Interviewer: R96 stands out on this target: a positively charged loop residue close to the greasy side chains of L66, L68 and Y119. The target is a thioesterase domain-containing protein from Pyrobaculum, and the binder is a 78-residue minibinder. What should a reader know before we change anything?
Target sequence: MNLPLDEYTKLLGAEVHEVKPGYAVVKARAPDSACNFNGVVHGGYIFSLADIAFAYASNAGGRMALALDMYISYRKALKPGKLVEAVAREVQRSGRTALYTIEVCSEGELIAYVSATVYLLDKEPGAPCN
Starting binder sequence: SEVVISEDEFRRHLARYRETGDAEEARAYIDEKVPALVERARAKPKYRGLVGIIDAVADMPPEQALIDLRGMSVELAQ

Co-folded model of the target and the binder:
Amino acid sequence: MNLPLDEYTKLLGAEVHEVKPGYAVVKARAPDSACNFNGVVHGGYIFSLADIAFAYASNAGGRMALALDMYISYRKALKPGKLVEAVAREVQRSGRTALYTIEVCSEGELIAYVSATVYLLDKEPGAPCN
Amino acid sequence: SEVVISEDEFRRHLARYRETGDAEEARAYIDEKVPALVERARAKPKYRGLVGIIDAVADMPPEQALIDLRGMSVELAQ
């Protein structure tokens, strides 16, 4: 299933690559606007890239997937201007839930590691907000 | 564990909605069951995130809501 580029992904200037059931790659260059007052990229920006990869990967299998939980471990500070890649992979599926890992990397180094779970609805993705 | 929405109840309310289009009856049944689903979800660490999903699903058109809330009821009974 082809998922459209959503407005939040556009807002962050992120590119979505290699989307297939259970897998997605998101790439971005961390903008100056993502910088916190300590001169490093905001943890919320990093989390958002991971969440976008997770959303595309988990929704690519034909069923709407909504997040139950996400846990992020920040491993290394990131400077603005760096290329960043978030890779989401399904690691387990059980009933109506699926467990994912999302690794956020820059220049071969792990920036953040995410463990996340979706609940799968009996409904196709992309339903409009009504 | 006991299911909040039994298979018999699910079949009856789904069939009634499909046959009659009685959205008020379906809404009343859905609204009756939501609190028990939420309580079950809160009680299980794996499913705490389902609380917000239950609310969103309950607001969907009745056929879709019944189908997905039944699925949640089965999942929460495990």
């Amino acid at each position: 299933m082809n998922l459209p580029l959503d407005e939040y992904t556009k807002l962050l200037g992120a590119e979505v690559h290699e989307v297939k059931p259970g897998y997605a790659v998101v790439k971005a260059r961390a903008p100056d606007s993502a910088c916190n007052f300590n001169g490093v990229v905001h943890g919320g920006y990093i989390f958002s890239l991971a969440d976008i990869a997770f959303a595309y990967a988990s929704n690519a299998g034909g069923r709407m997937a909504l997040a139950l939980d996400m846990y992020i471990s920040y491993r290394k500070a990131l400077k603005p201007g760096k290329l960043v890649e978030a890779v989401a992979r399904e690691v387990q599926r059980s009933g109506r839930t699926a467990l994912y890992t999302i690794e956020v990397c820059s220049e071969g180094e792990l920036i953040a590691y995410v463990s996340a779970t979706v609940y799968l609805l009996d409904k196709e993705p992309g339903a409009p907000c009504n | 564990s006991e299911v909040v929405i039994s298979e018999d109840e699910f079949r009856r309310h789904l069939a009634r909605y499909r046959e009659t289009g009685d959205a008020e009856e379906a809404r009343a049944y859905i609204d009756e069951k939501v609190p028990a689903l939420v309580e079950r979800a809160r009680a299980k660490p794996k499913y705490r995130g389902l609380v917000g999903i239950i609310d969103a699903v309950a607001d969907m058109p009745p056929e879709q809501a019944l189908i997905d809330l039944r699925g949640m009821s089965v999942e929460l009974a495990q």

Designer: Every structure and every binding effect we discuss is computed; none is measured. In the starting model, binder helix 3 places L50 against target L68 and Y119, I53 against L66, and V57 against L121. Helix 4 places Q64 by K123, I67 and D68 by D122, and the backbones of G71 and M72 within hydrogen-bonding reach of R96 and Y119. M60, in the loop between those helices, rests on K123.

Interviewer: Start with G71D/E75W, both on binder helix 4. G71 gives R96 a backbone hydrogen bond, and E75 only grazes the strand around R96 and Y119. Does the binder bind the target better with this pair?

Designer: No, it is predicted to be far worse, so the starting design remains the current lead. The model finds no placement it can trust, so there are no new contacts to read. Bulky W75 may not fit, but the pair can't be separated here.

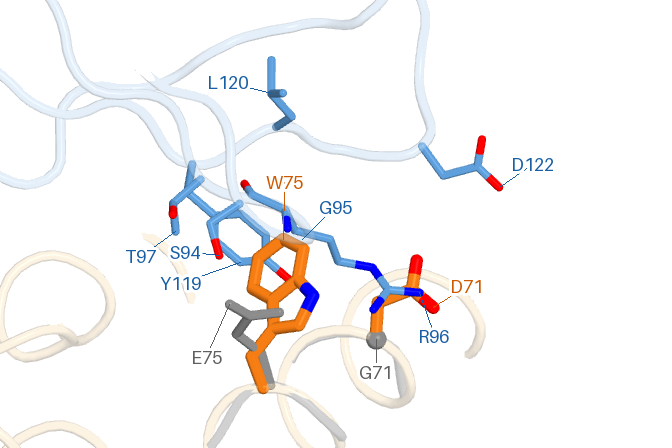
G71D/E75W laid onto the earlier design's pose, near target R96, T97 and Y119; old side chains are gray, new ones orange and target residues blue. Throughout, dashed lines are the polar contacts of just the one model drawn; the discussion ignores those that don't recur across predictions.

Interviewer: Next is Q64D, at the start of helix 4. Q64 hydrogen-bonds to the backbone of D122 and lies against K123. Is Q64D deleterious to binding of the target?

Designer: No, it is predicted to be advantageous, and Q64D becomes the current lead. D64 gives up the D122 hydrogen bond but forms a salt bridge with K123, and binder D68 adds a hydrogen bond to K123's backbone. The likely reason is charge: an acid suits a lysine better than a neutral amide does.

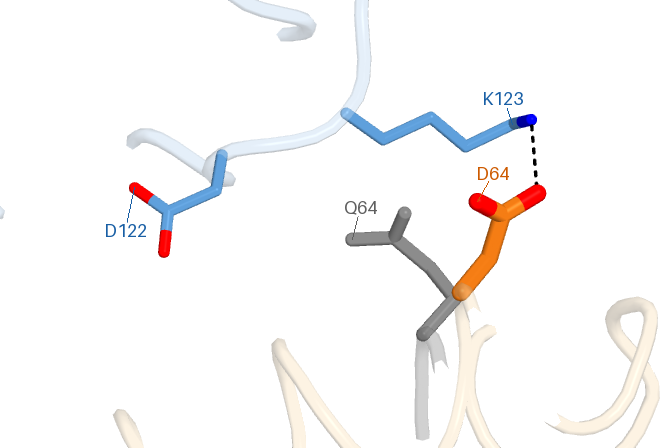
Q64D beside target D122 and K123.

Interviewer: On helix 3, V57 sits against L121 of the target. Is the V57A variant a stronger or weaker binder than the current lead?

Designer: Weaker, and by a large margin in the prediction, so V57 stays. No dependable pose comes back for A57. Alanine offers less greasy surface to L121, which may be the cause, though one small side chain is a modest explanation for so big a drop.

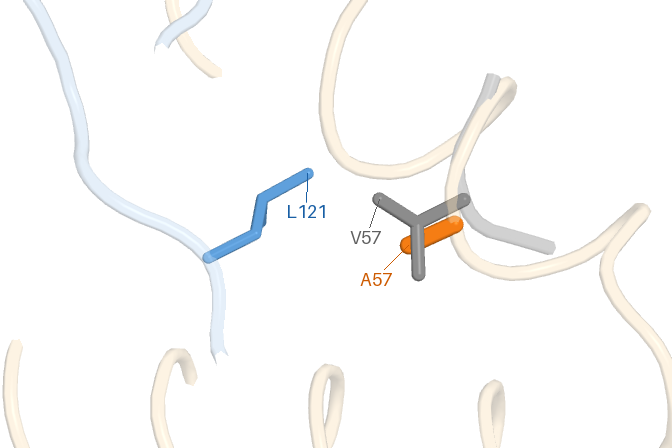
V57A beside target L121.

Interviewer: Now D68S, mid-helix 4. D68 packs against L121 and D122 and hydrogen-bonds to the backbones of D122 and K123, though its negative charge lies close to D122's. Could D68S weaken the interaction with the target?

Designer: Yes, the model expects it to be weaker, and D68 is kept. S68 makes only slight contact with L121 and D122, and the hydrogen bonds are gone. Serine is polar but probably too short to replace them.

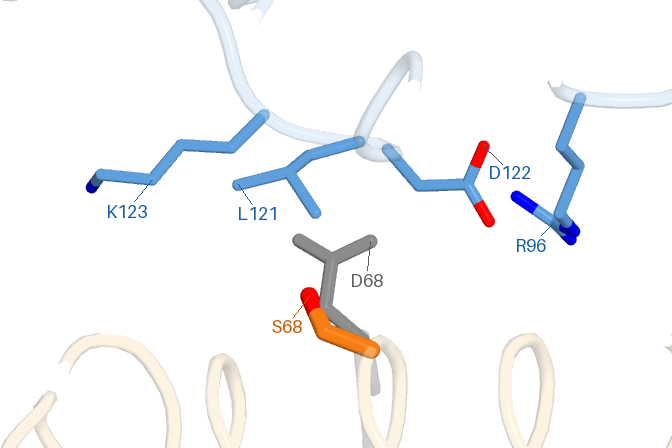
D68S near target R96, L121, D122 and K123.

Interviewer: Same position, opposite charge: D68K. Would it be a gain or a loss for binding to the target?

Designer: A loss, and a large one by prediction; the current lead is unchanged. The variant has no reliable pose, so its contacts are unknown. A positive charge might be welcome beside D122 but not beside K123 or R96, so repulsion is one possible reason.

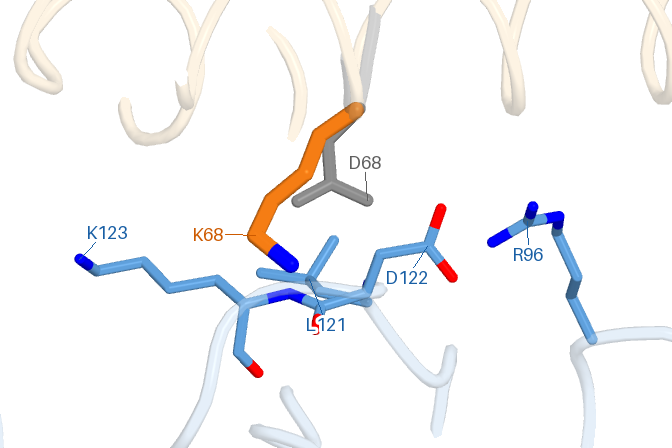
D68K laid onto the earlier design's pose, near target R96, L121, D122 and K123.

Interviewer: Let's return to position 75 with E75D, on its own this time. In the current lead, E75 lies against R96. Is this variant predicted to be an improvement?

Designer: Yes, an improvement, and E75D joins Q64D in the current lead. D75 keeps its place against R96, and now forms a salt bridge with it and a hydrogen bond to Y119. D68 loses its hydrogen bond to K123's backbone. Both residues are acids, so the shorter side chain probably just suits this spot better.

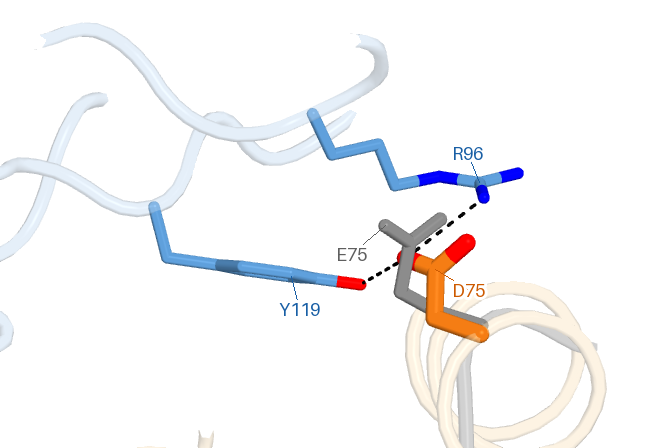
E75D beside target R96 and Y119.

Interviewer: I53V/D75L touches both helices. I53 packs against L66 and L68, while D75 holds R96 and Y119 as you just described. Does the binder bind the target better with this pair?

Designer: No, the prediction is far worse, and neither mutation is carried forward. The modelled pose can't be trusted. Leucine cannot pair with R96's charge, which could account for much of the loss, but nothing yet separates it from I53V.

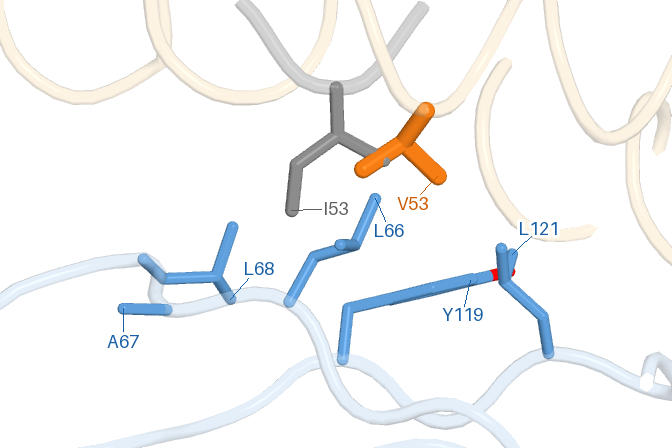
I53V near target L66, L68 and Y119.

Interviewer: L50 on helix 3 packs against L68 and Y119. Is L50W, a much larger greasy residue, deleterious to binding of the target?

Designer: Yes, strongly deleterious in the prediction, so L50 stays. W50 still reaches L68 and Y119, I53 also meets Y119, and D68 gains a salt bridge with R96. What disappears is G71's backbone hydrogen bond to R96. Tryptophan's bulk may disturb the fit, but these contacts alone don't explain so large a fall.

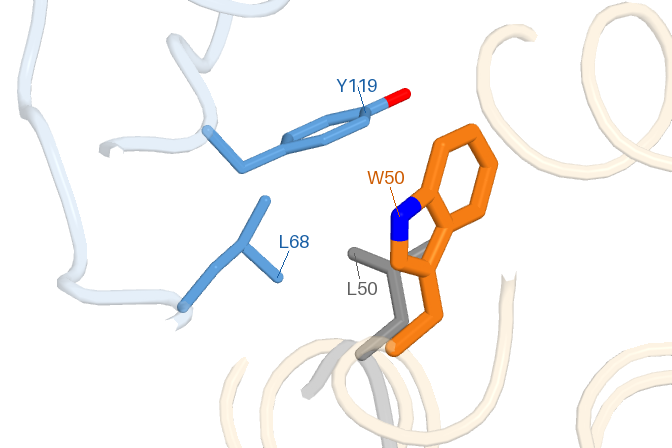
L50W beside target L68 and Y119.

Interviewer: Back to position 68 with D68Q. D68 now packs against L121 and D122 and hydrogen-bonds to D122's backbone, with the two acids still close together. Is this variant a stronger or weaker binder than the current lead?

Designer: Weaker, according to the model, so D68 remains. Q68 removes the clash of charges and keeps the hydrogen bond and the packing on D122, but it loses L121. Elsewhere, I53 loses L68. Glutamine's extra length may be what costs it, since its polarity is suitable.

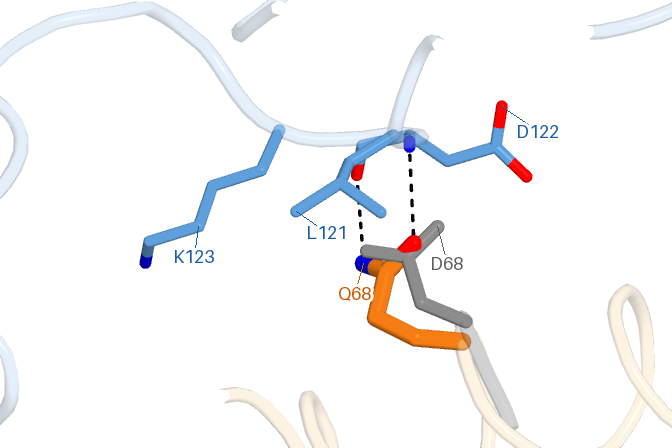
D68Q near target L121, D122 and K123.

Interviewer: G49E/L50A changes two neighbors on helix 3. G49 only brushes L68; L50 packs against L68 and Y119. Could the pair weaken the interaction with the target?

Designer: Yes, the expected weakening is large, and both original residues stay. There is no pose to rely on. A50 would offer L68 and Y119 much less greasy surface, and E49 brings a charge close to a leucine. Either could hurt, and the pair doesn't say which.

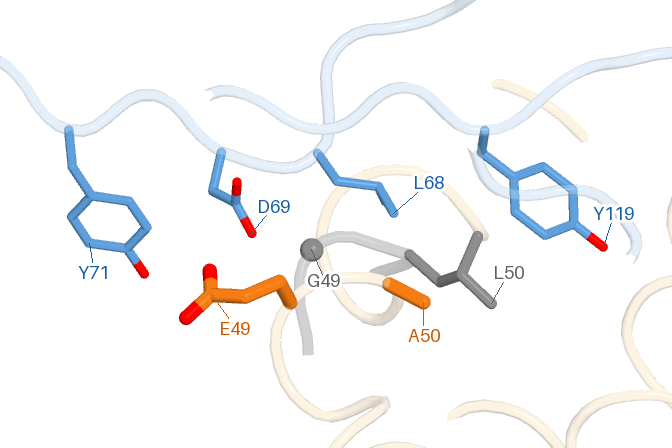
G49E/L50A near target L68, D69, Y71 and Y119.

Interviewer: Then D68N/V74E. D68 has the contacts you described for D68Q, and V74 has no lasting contact with the target. Would this pair be a gain or a loss for binding?

Designer: A gain, by prediction, and both mutations enter the current lead. N68 keeps D68's packing on L121 and D122 and its hydrogen bond to D122's backbone, without a negative charge facing D122. E74 forms a salt bridge with R96. Either change could plausibly help, so the credit is shared for now.

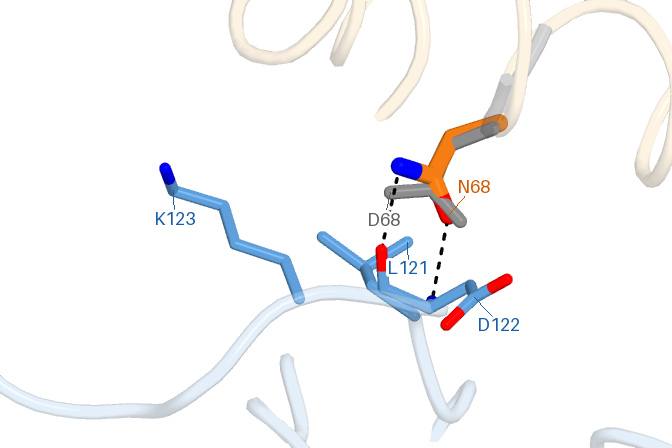
D68N near target L121, D122 and K123.

Interviewer: I53S/G71D pairs a helix 3 change with a helix 4 change. I53 packs against L66 and L68, and G71's backbone hydrogen-bonds to R96. Is this variant predicted to be an improvement on the current lead?

Designer: No, roughly equal, so the current lead stands. S53 hardly meets L66, but D71 keeps the backbone hydrogen bond and adds a salt bridge with R96. Y47 and M72 also gain contacts with Y119. A loss at 53 may be offset by a gain at 71, though the pair can't prove it. It does show that D71 can be accommodated, which casts more suspicion on W75 in the first variant.

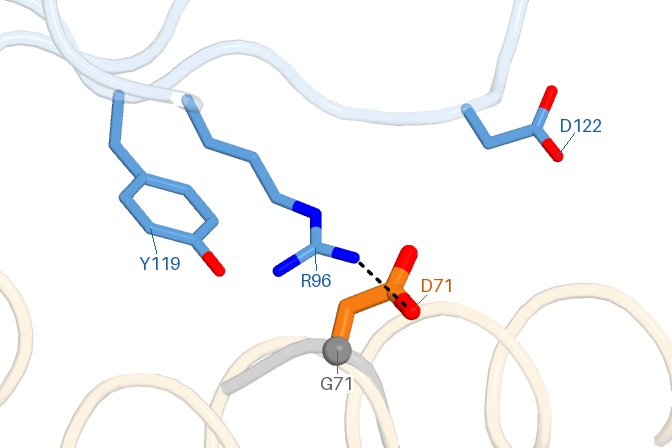
G71D near target R96, Y119 and D122.

Interviewer: E74M tests that newer salt bridge between E74 and R96. Does the binder bind the target better with it?

Designer: No, about the same in the prediction, and E74 is kept. M74 has no lasting contact with the target. The salt bridge therefore seems to add little, perhaps because D75 already gives R96 a negative partner.

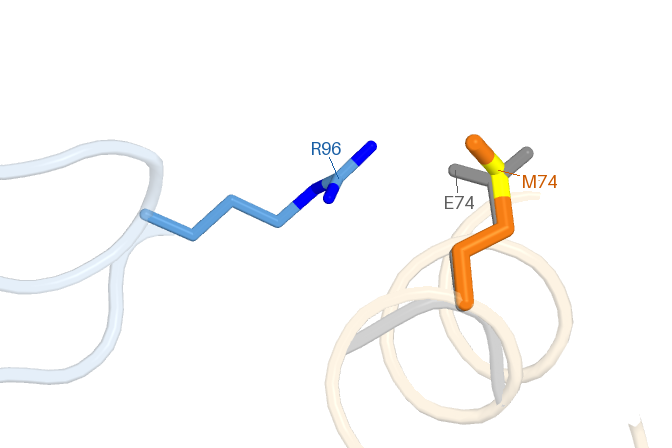
E74M near target R96.

Interviewer: And E74L, which also removes the charge that pairs with R96? Is it deleterious to binding of the target?

Designer: No, it is predicted to be neutral, and the current lead is unchanged. L74 only grazes R96, while the binder's own R70 now sits near that like charge. With two uncharged replacements holding level, D68N looks the likelier source of the earlier gain, although it was never modelled alone.

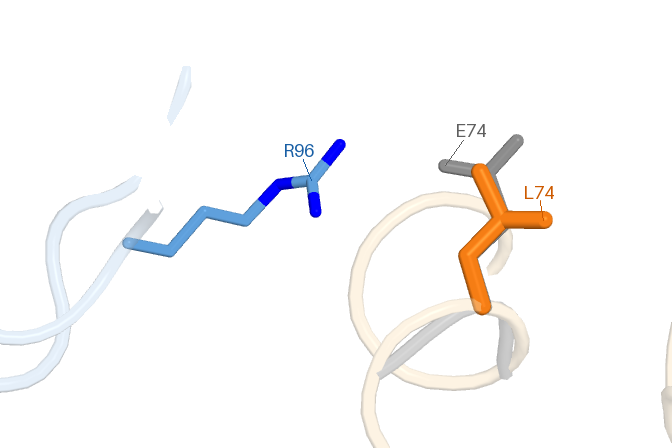
E74L near target R96.

Interviewer: G71T changes the glycine alone. G71's backbone hydrogen-bonds to R96. Is the variant a stronger or weaker binder than the current lead?

Designer: Weaker, the model predicts, so G71 stays. T71 rests against R96, but the backbone hydrogen bond is gone. The added side chain probably gets in its way, and threonine has no charge to offer R96 in return.

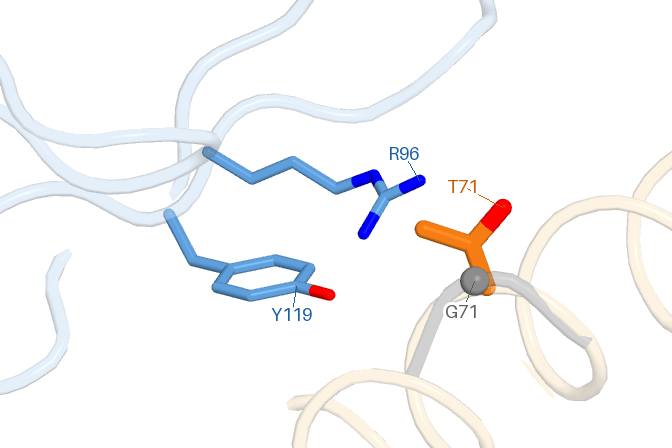
G71T near target R96 and Y119.

Interviewer: Y47L/I53V, then. Y47, in a loop, lightly touches T97 and Y119; I53 packs against L66 and L68. Could the pair weaken the interaction with the target?

Designer: Unlikely; it is predicted to stay similar, and neither mutation is adopted. L47 still grazes T97, and V53 keeps L66 but not L68. Valine is still greasy, which may be enough here. That makes D75L the likelier culprit in the earlier I53V/D75L variant.

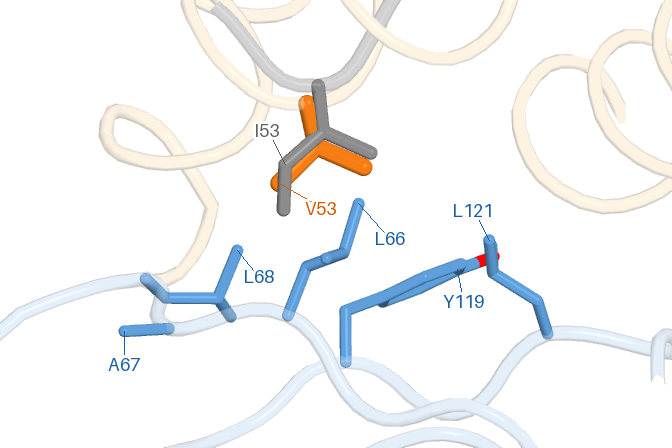
I53V near target L66, L68 and Y119.

Interviewer: So which design comes out on top?

Designer: The one carrying Q64D/D68N/V74E/E75D, predicted to bind far better than the starting design.
Final binder sequence: SEVVISEDEFRRHLARYRETGDAEEARAYIDEKVPALVERARAKPKYRGLVGIIDAVADMPPEDALINLRGMSEDLAQ

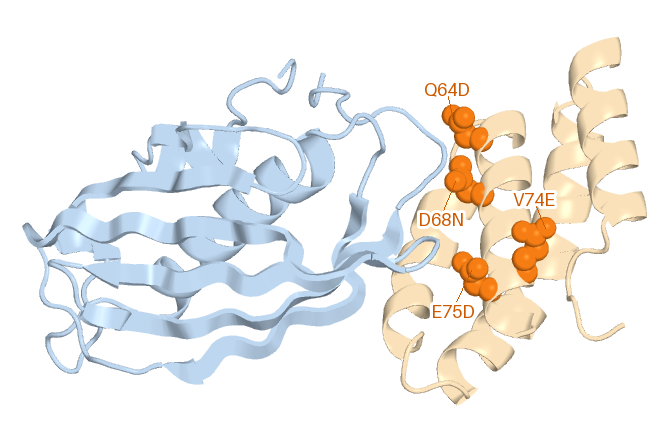
The whole final complex, target pale blue and binder pale orange, with the side chains that differ from the start as orange spheres.

Interviewer: What does this target want from a binder?

Designer: The predictions favor a greasy helix 3 and a polar, partly acidic helix 4. On helix 3, keep L50 against L68 and Y119: tryptophan fares far worse, as does alanine when paired with G49E. Keep V57 against L121, since alanine falls far behind. Position 53 is more forgiving; valine and serine each hold level, but only alongside another mutation.

On helix 4, acids suit the target's positive charges. D64 pairs with K123 and improves on glutamine. D75 pairs with R96 and improves on glutamate, and both variants that put a greasy residue there, W or L, collapse, though each carries a second change. Position 68 wants a compact polar side chain that reaches both L121 and D122's backbone. Asparagine does so in the best design; serine and glutamine are worse, and lysine much worse.

Glycine is the safe choice at 71, where its backbone meets R96. Threonine costs binding in the model, while aspartate is tolerated in one pair and part of a failure in another. Position 74 is open: E, M and L come out alike. M60, I67 and M72 also touch the target, but no variant tests them, so their importance remains unknown.